# Side-chain substitutions in a minibinder against GlnR

The starting design was a helical minibinder of 82 residues, modelled against GlnR, an HTH-type transcriptional regulator from Bacillaceae. All structures and binding effects here are computed estimates that only experiments could confirm.

Target sequence: MKSDIPRKQACFPIRVVMDMTSLSARQIRYYEEQGLIKPSRNEGNQRMFSLDDIEKFIEIKSLIKQGVNIAGVKAIFAARQEEEMNHKDY

Starting binder: SEEEEKKKLKILRRRARKLRKRYGPEAGELIKRVAKHAAKHDIPIEITIALIVIIMRRLGGFSKEKVERVKEDLLEIVKENQ

Here is the predicted structure of the unmutated complex.
């Protein structure tokens, strides 16, 4: 398996996420409250985000720009999780 | 190795003008902006390239083929300036 970057490694503090996504801290916390993003915490109890988390933020931003409300974003993410689980073979 | 990562990020920022010509102004501005922020936060070059690829894919207007070519070009530029 080839991996250029550890996608699930939580190594980005909130200010990096803000700069890369152009989201405010309030927006980032709101999406966490909505269960769309689950950051880790470092030893100083600061939120730490992965590349996967940043990709999700950018995707959320894109969907909202297209007119999808937060409930719709949740439904899209939930449907993807169910599709992945139903892909199991016996 | 920290000094070398900062050098690579500076090269990426300088080459954004050439990449703008090759891939269009929107791609060039994105690459320049992400590289600037990555340098500000001391983010390694490989992670910076991954961020550029992620953002290009999600902003729309860039085909998967264009995004892949940009990724390969960025990695090649980094190799050439070691």
């Amino acid at each position: 398996m080839k991996s250029d970057i550890p996608r699930k490694q939580a190594c980005f503090p909130i200010r990096v996420v803000m700069d890369m996504t152009s989201l405010s801290a309030r927006q980032i916390r709101y999406y966490e409250e909505q269960g769309l993003i689950k950051p880790s915490r470092n030893e100083g109890n600061q939120r730490m985000f992965s590349l996967d988390d940043i990709e999700k933020f950018i995707e959320i931003k894109s969907l909202i720009k297209q007119g999808v409300n937060i409930a719709g974003v949740k439904a899209i993410f939930a449907a993807r999780q169910e599709e992945e689980m139903n892909h199991k073979d016996y | 190795s920290e000094e070398e990562e900062k050098k690579k990020l500076k090269i990426l920022r300088r080459r954004a003008r050439k990449l703008r010509k090759r891939y269009g102004p929107e791609a060039g501005e994105l690459i320049k902006r992400v590289a600037k922020h990555a340098a500000k936060h001391d983010i390694p070059i490989e992670i910076t390239i991954a961020l550029i690829v992620i953002i290009m894919r999600r902003l729309g207007g860039f085909s998967k083929e264009k995004v892949e070519r940009v990724k390969e070009d960025l990695l090649e530029i980094v190799k050439e300036n070691q």

Two binder helices met the target. On helix 2, H37, K40 and H41 gathered around target D19. On helix 3, I47, L51 and I55 covered a nonpolar patch that included target F12, M20, L51, I54 and I58, while binder R58 formed salt bridges with target E55 and E59.

Each candidate was made from the best design so far, called the reference, and its substitutions were kept only if it outranked that reference.

## E5I

E5I was expected to hurt binding. Binder E5, on helix 1, had no lasting contact with the target, so the contacts do not explain why the candidate could not be placed reliably.

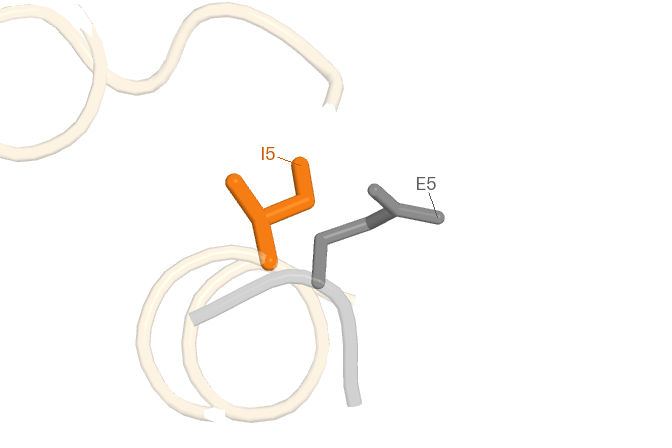
E5I, with the old side chain gray and the new orange; target residues, blue in close-ups, are too distant to appear here. Only one of the repeated predictions is pictured each time, with dashes for its possible hydrogen bonds; the description keeps to bonds found in a majority of the models.

## H37A and L51H

H37A with L51H made binding less likely, by the model. Binder H37 had rested on target D19 and M20, and binder L51 on target M20, L51 and I54. The pose became uncertain, perhaps because alanine gave up packing or because polar histidine suited the nonpolar patch poorly.

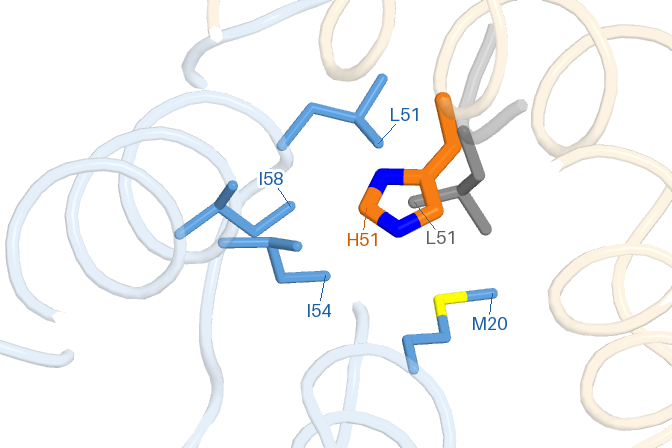
L51H beside target M20, L51, I54 and I58.

## H41F and A50D

The pair H41F and A50D was predicted to hurt. Binder H41 had hydrogen-bonded to target D19, which phenylalanine's ring cannot do. Binder A50 had grazed target I5 and L51, unpromising neighbours for a charge. Either change could explain the lack of a dependable pose.

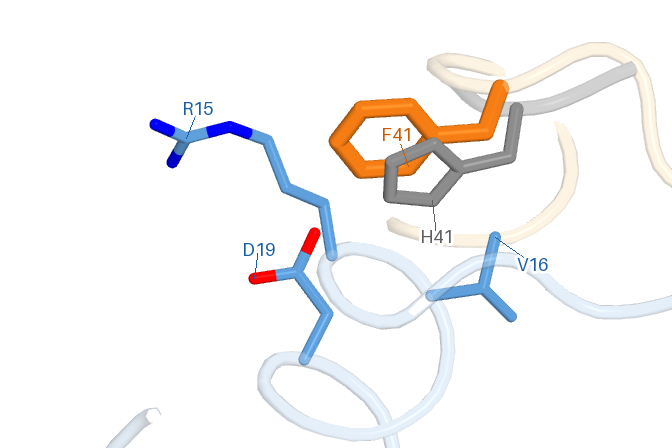
H41F overlaid on the reference pose, with target R15, V16 and D19.

## I55A

With I55A, the binder was less likely to bind, by the model. Its isoleucine had leaned against target I58, and alanine left the placement unsettled. This single change suggests that the nonpolar bulk mattered.

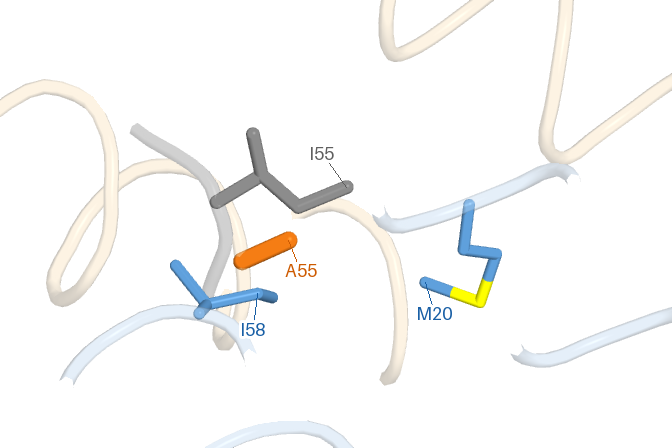
I55A near target M20 and I58.

## R58Q

R58Q was expected to weaken binding. Besides its salt bridges, binder R58 had lain against target I58 and made a backbone hydrogen bond with target S62. Glutamine is shorter and neutral, and the missing charge or reach probably explains why no clear pose emerged.

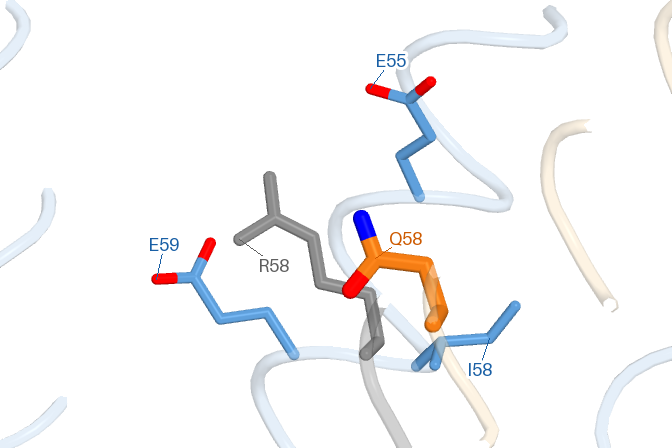
R58Q facing target E55, I58 and E59.

## E46D and I54K

Together, E46D and I54K lowered the predicted chance of binding. Binder E46 had only brushed target I5, whereas binder I54 had sat against target E55. Lysine might seem a natural partner for that glutamate, yet the candidate had no convincing placement.

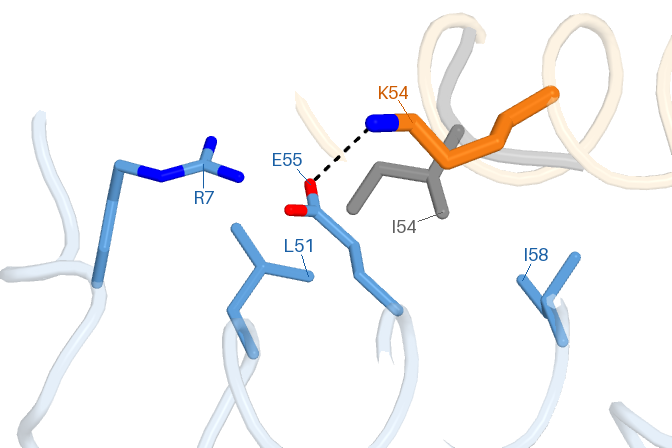
I54K among target R7, L51, E55 and I58.

## I54W and R58K

I54W plus R58K was expected to hurt. Both original side chains had touched target E55, and replacing them left the pose in doubt. Tryptophan may have been too bulky, or lysine may have kept arginine's charge without matching its hydrogen-bonding geometry.

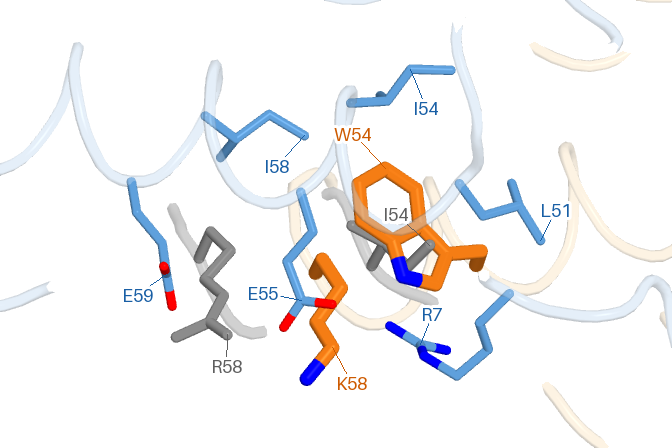
I54W and R58K with target residues including I54, E55, I58 and E59.

## I55E and R58M

The candidate carrying I55E and R58M was less likely to bind, by the model. A nonpolar partner of target I58 became acidic, and the charged partner of target E55 and E59 became neutral. Both changes plausibly suited this acidic helix poorly, and no trustworthy pose resulted.

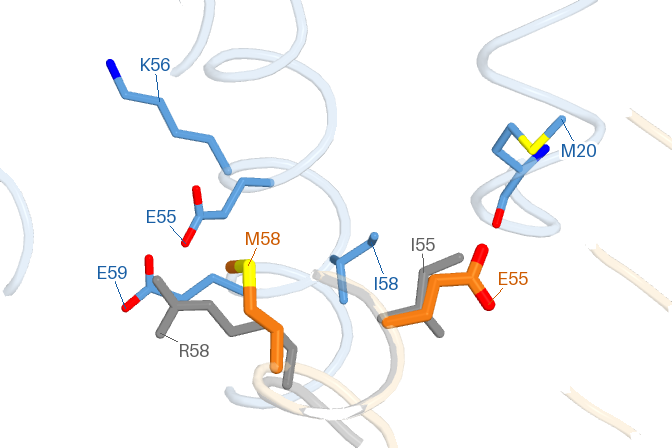
I55E and R58M overlaid on the reference pose, near target M20, E55, I58 and E59.

## I54L and L75E

I54L with L75E was expected to help greatly, and this candidate became the reference. Binder L54 retained the contact with target E55 and added target I54. On helix 4, E75 reached target M1, where leucine had had no steady partner.

The pose also shifted. Binder R33 replaced K40 as the salt-bridge partner of target D19, and binder V34 met target M20. Binder H37 moved from target M20 to V16, which binder H41 released. The gain may reflect this broader reseating, and neither substitution can be credited alone.

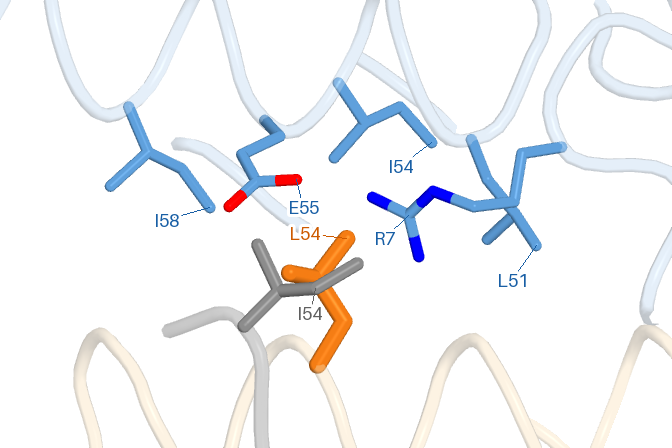
I54L beside target R7, L51, I54, E55 and I58.

## H37K

H37K made binding much less likely, by the model. Histidine had touched target V16 and hydrogen-bonded to target D19; lysine instead bonded to that aspartate's backbone and lay against target M20. Binder H41 gained a hydrogen bond to target D19, but binder R33 lost its salt bridge. The added charge apparently disturbed a better arrangement.

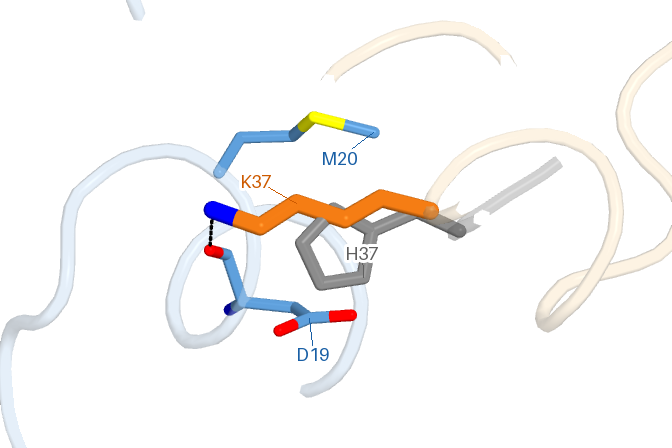
H37K with target D19 and M20, the old binder overlaid on the new pose.

## L51V and L59K

Combining L51V and L59K was expected to hurt badly. Binder L51 had nestled among target F12, M20, L51 and I54, and binder L59 against target I58. The fit became unreliable, possibly because valine underfilled the first site or lysine brought charge to the second.

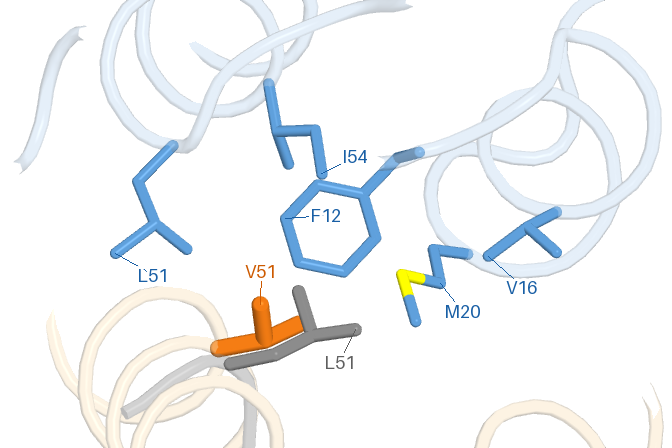
L51V amid target F12, V16, M20, L51 and I54.

## L30A and K79V

The model rated L30A with K79V less likely to bind. Binder position 30 lost a glancing contact with target M20, which binder R33 now touched, and position 79 had no persistent partner before or after. These small differences do not clearly explain the decline.

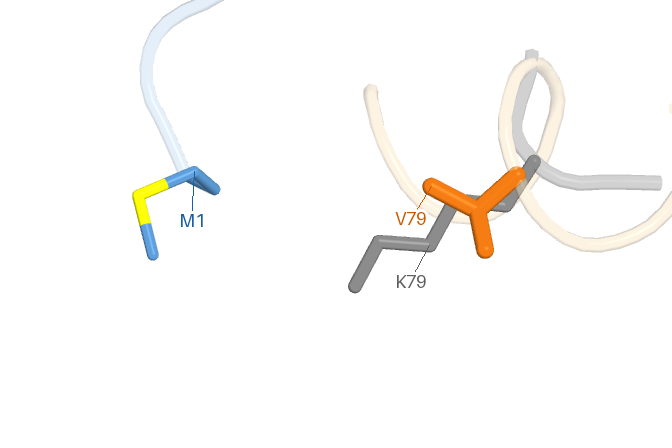
K79V and target M1.

## L51Y

L51Y was predicted to hurt severely. Leucine had fitted between target F12, M20, L51 and I54, whereas tyrosine yielded no credible pose. Its larger ring and hydroxyl probably mismatched a site sensitive to both shape and polarity.

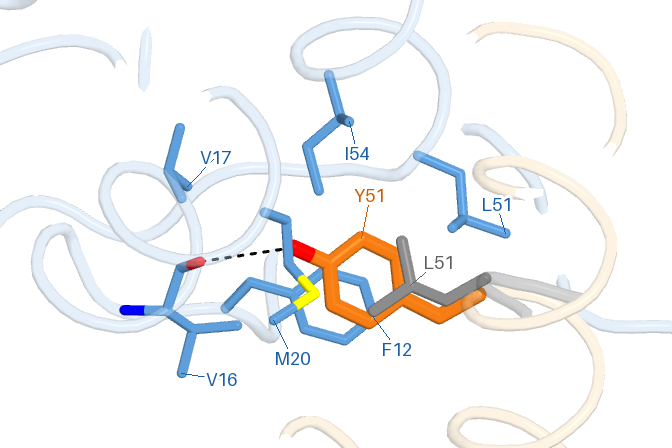
L51Y among target F12, V16, V17, M20, L51 and I54.

## I43Q and Q82H

With I43Q and Q82H, binding was far less likely, by the model. Both positions lay in binder loops, but only I43 had a steady partner, target F12. Losing that nonpolar contact is the likelier cause of the uncertain placement, though it was not tested alone.

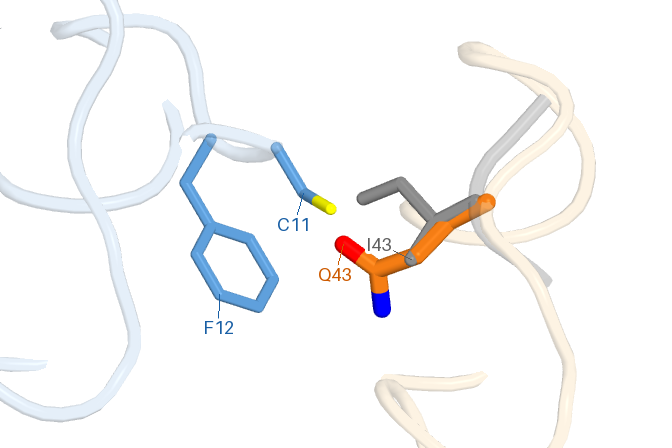
I43Q overlaid on the reference pose, beside target C11 and F12.

## I47V and I55F

I47V paired with I55F was expected to do considerable harm. The shorter V47 kept target F12 but lost target P6 and C11, while binder F55 spread from target M20 onto I54 and I58. At target D19, the salt bridge reverted from binder R33 to K40, and binder H37 lost its hydrogen bond. The extra aromatic packing seemingly could not offset the losses.

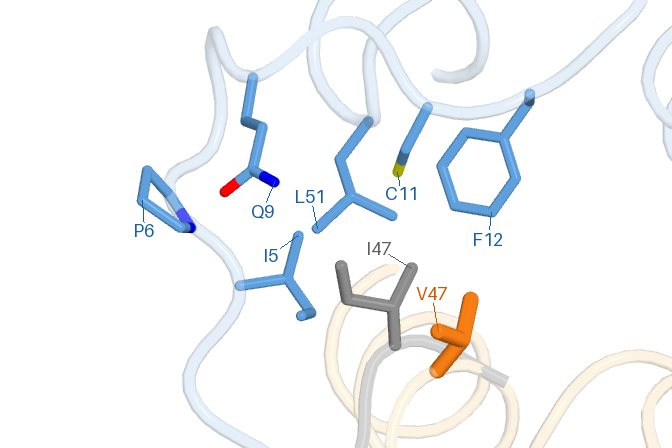
I47V near target I5, P6, Q9, C11, F12 and L51.

## R33K and R58H

R33K and R58H together reduced the modelled likelihood of binding. Binder K33 preserved the salt bridge to target D19, though not the hydrogen bond to its backbone. Binder H58 still touched target I58 but lost the bridge to target E55, plausibly the greater cost.

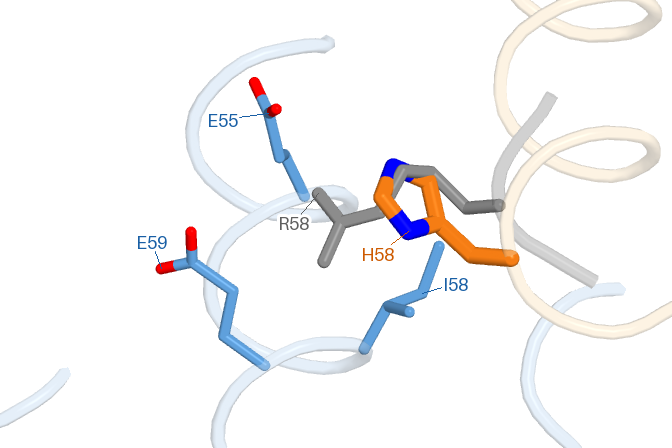
R58H opposite target E55, I58 and E59.

## V34L and E75Q

V34L with E75Q was expected to hurt greatly. Binder V34 had contacted target M20, and binder E75 target M1. Leucine may have crowded the interface, or the glutamate's charge may have mattered; with the pose unresolved, the cause remained open.

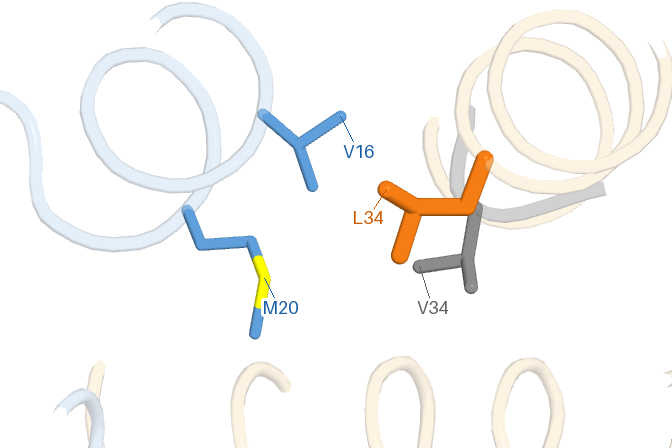
V34L next to target V16 and M20.

## L59V and V78I

The combination of L59V and V78I was much less likely to bind, by the model. Binder L59 had rested on target I58, and binder V78 on target M1. Both stayed nonpolar, so the loss of a well-defined pose suggests that length and branching mattered.

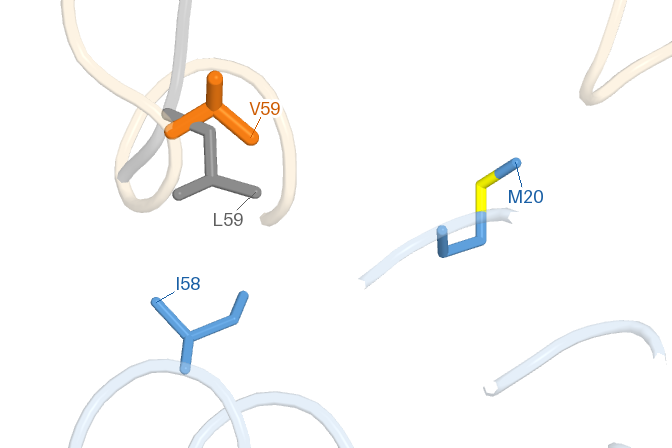
L59V overlaid on the reference pose, with target M20 and I58.

## I47Q

I47Q was expected to help, and it was kept. Isoleucine had made nonpolar contacts with target P6, C11 and F12. Glutamine stayed against target C11 and hydrogen-bonded to target Q9 and the backbone of target P6, so its amide probably satisfied polar groups in this loop that isoleucine could not. Binder H41 also regained target V16, and binder A50 settled against target L51.

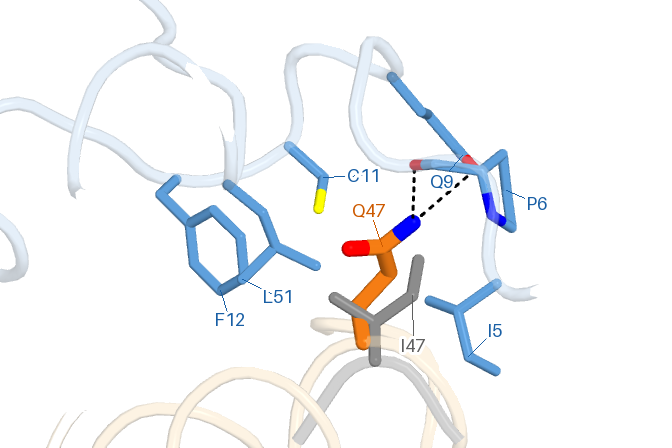
I47Q beside target I5, P6, Q9, C11, F12 and L51.

## The design with I47Q, I54L and L75E

The best design overall carried I47Q, I54L and L75E. It had a confidently modelled interface and was predicted to be far more likely to bind than the start.

Final binder: SEEEEKKKLKILRRRARKLRKRYGPEAGELIKRVAKHAAKHDIPIEQTIALIVLIMRRLGGFSKEKVERVKEDLEEIVKENQ

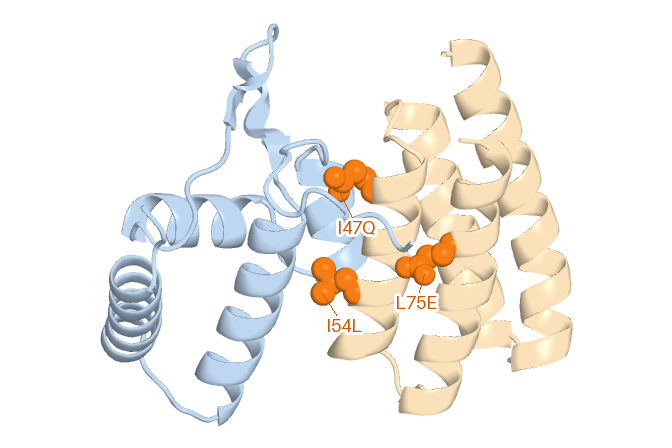
The final complex, target pale blue and binder pale orange, with I47Q, I54L and L75E as orange spheres.

## What GlnR wants from a binder

The predictions favor a closely fitted nonpolar centre: binder L51 among target F12, M20, L51 and I54, supported by aliphatic side chains at binder positions 34, 43, 54, 55 and 59. Binder L54 was favored jointly with E75, although E75 was not among the final interface contacts.

Around that centre, they favor specific polar partners: binder R33 and H37 for target D19, binder R58 for target E55, and binder Q47 for target Q9 and the backbone of target P6.

They argue against aromatic or polar residues at binder position 51, trimming position 55 to alanine, lysine at 37 and giving up arginine at 58. Even conservative swaps at the interface deserve caution, though that evidence came from paired substitutions.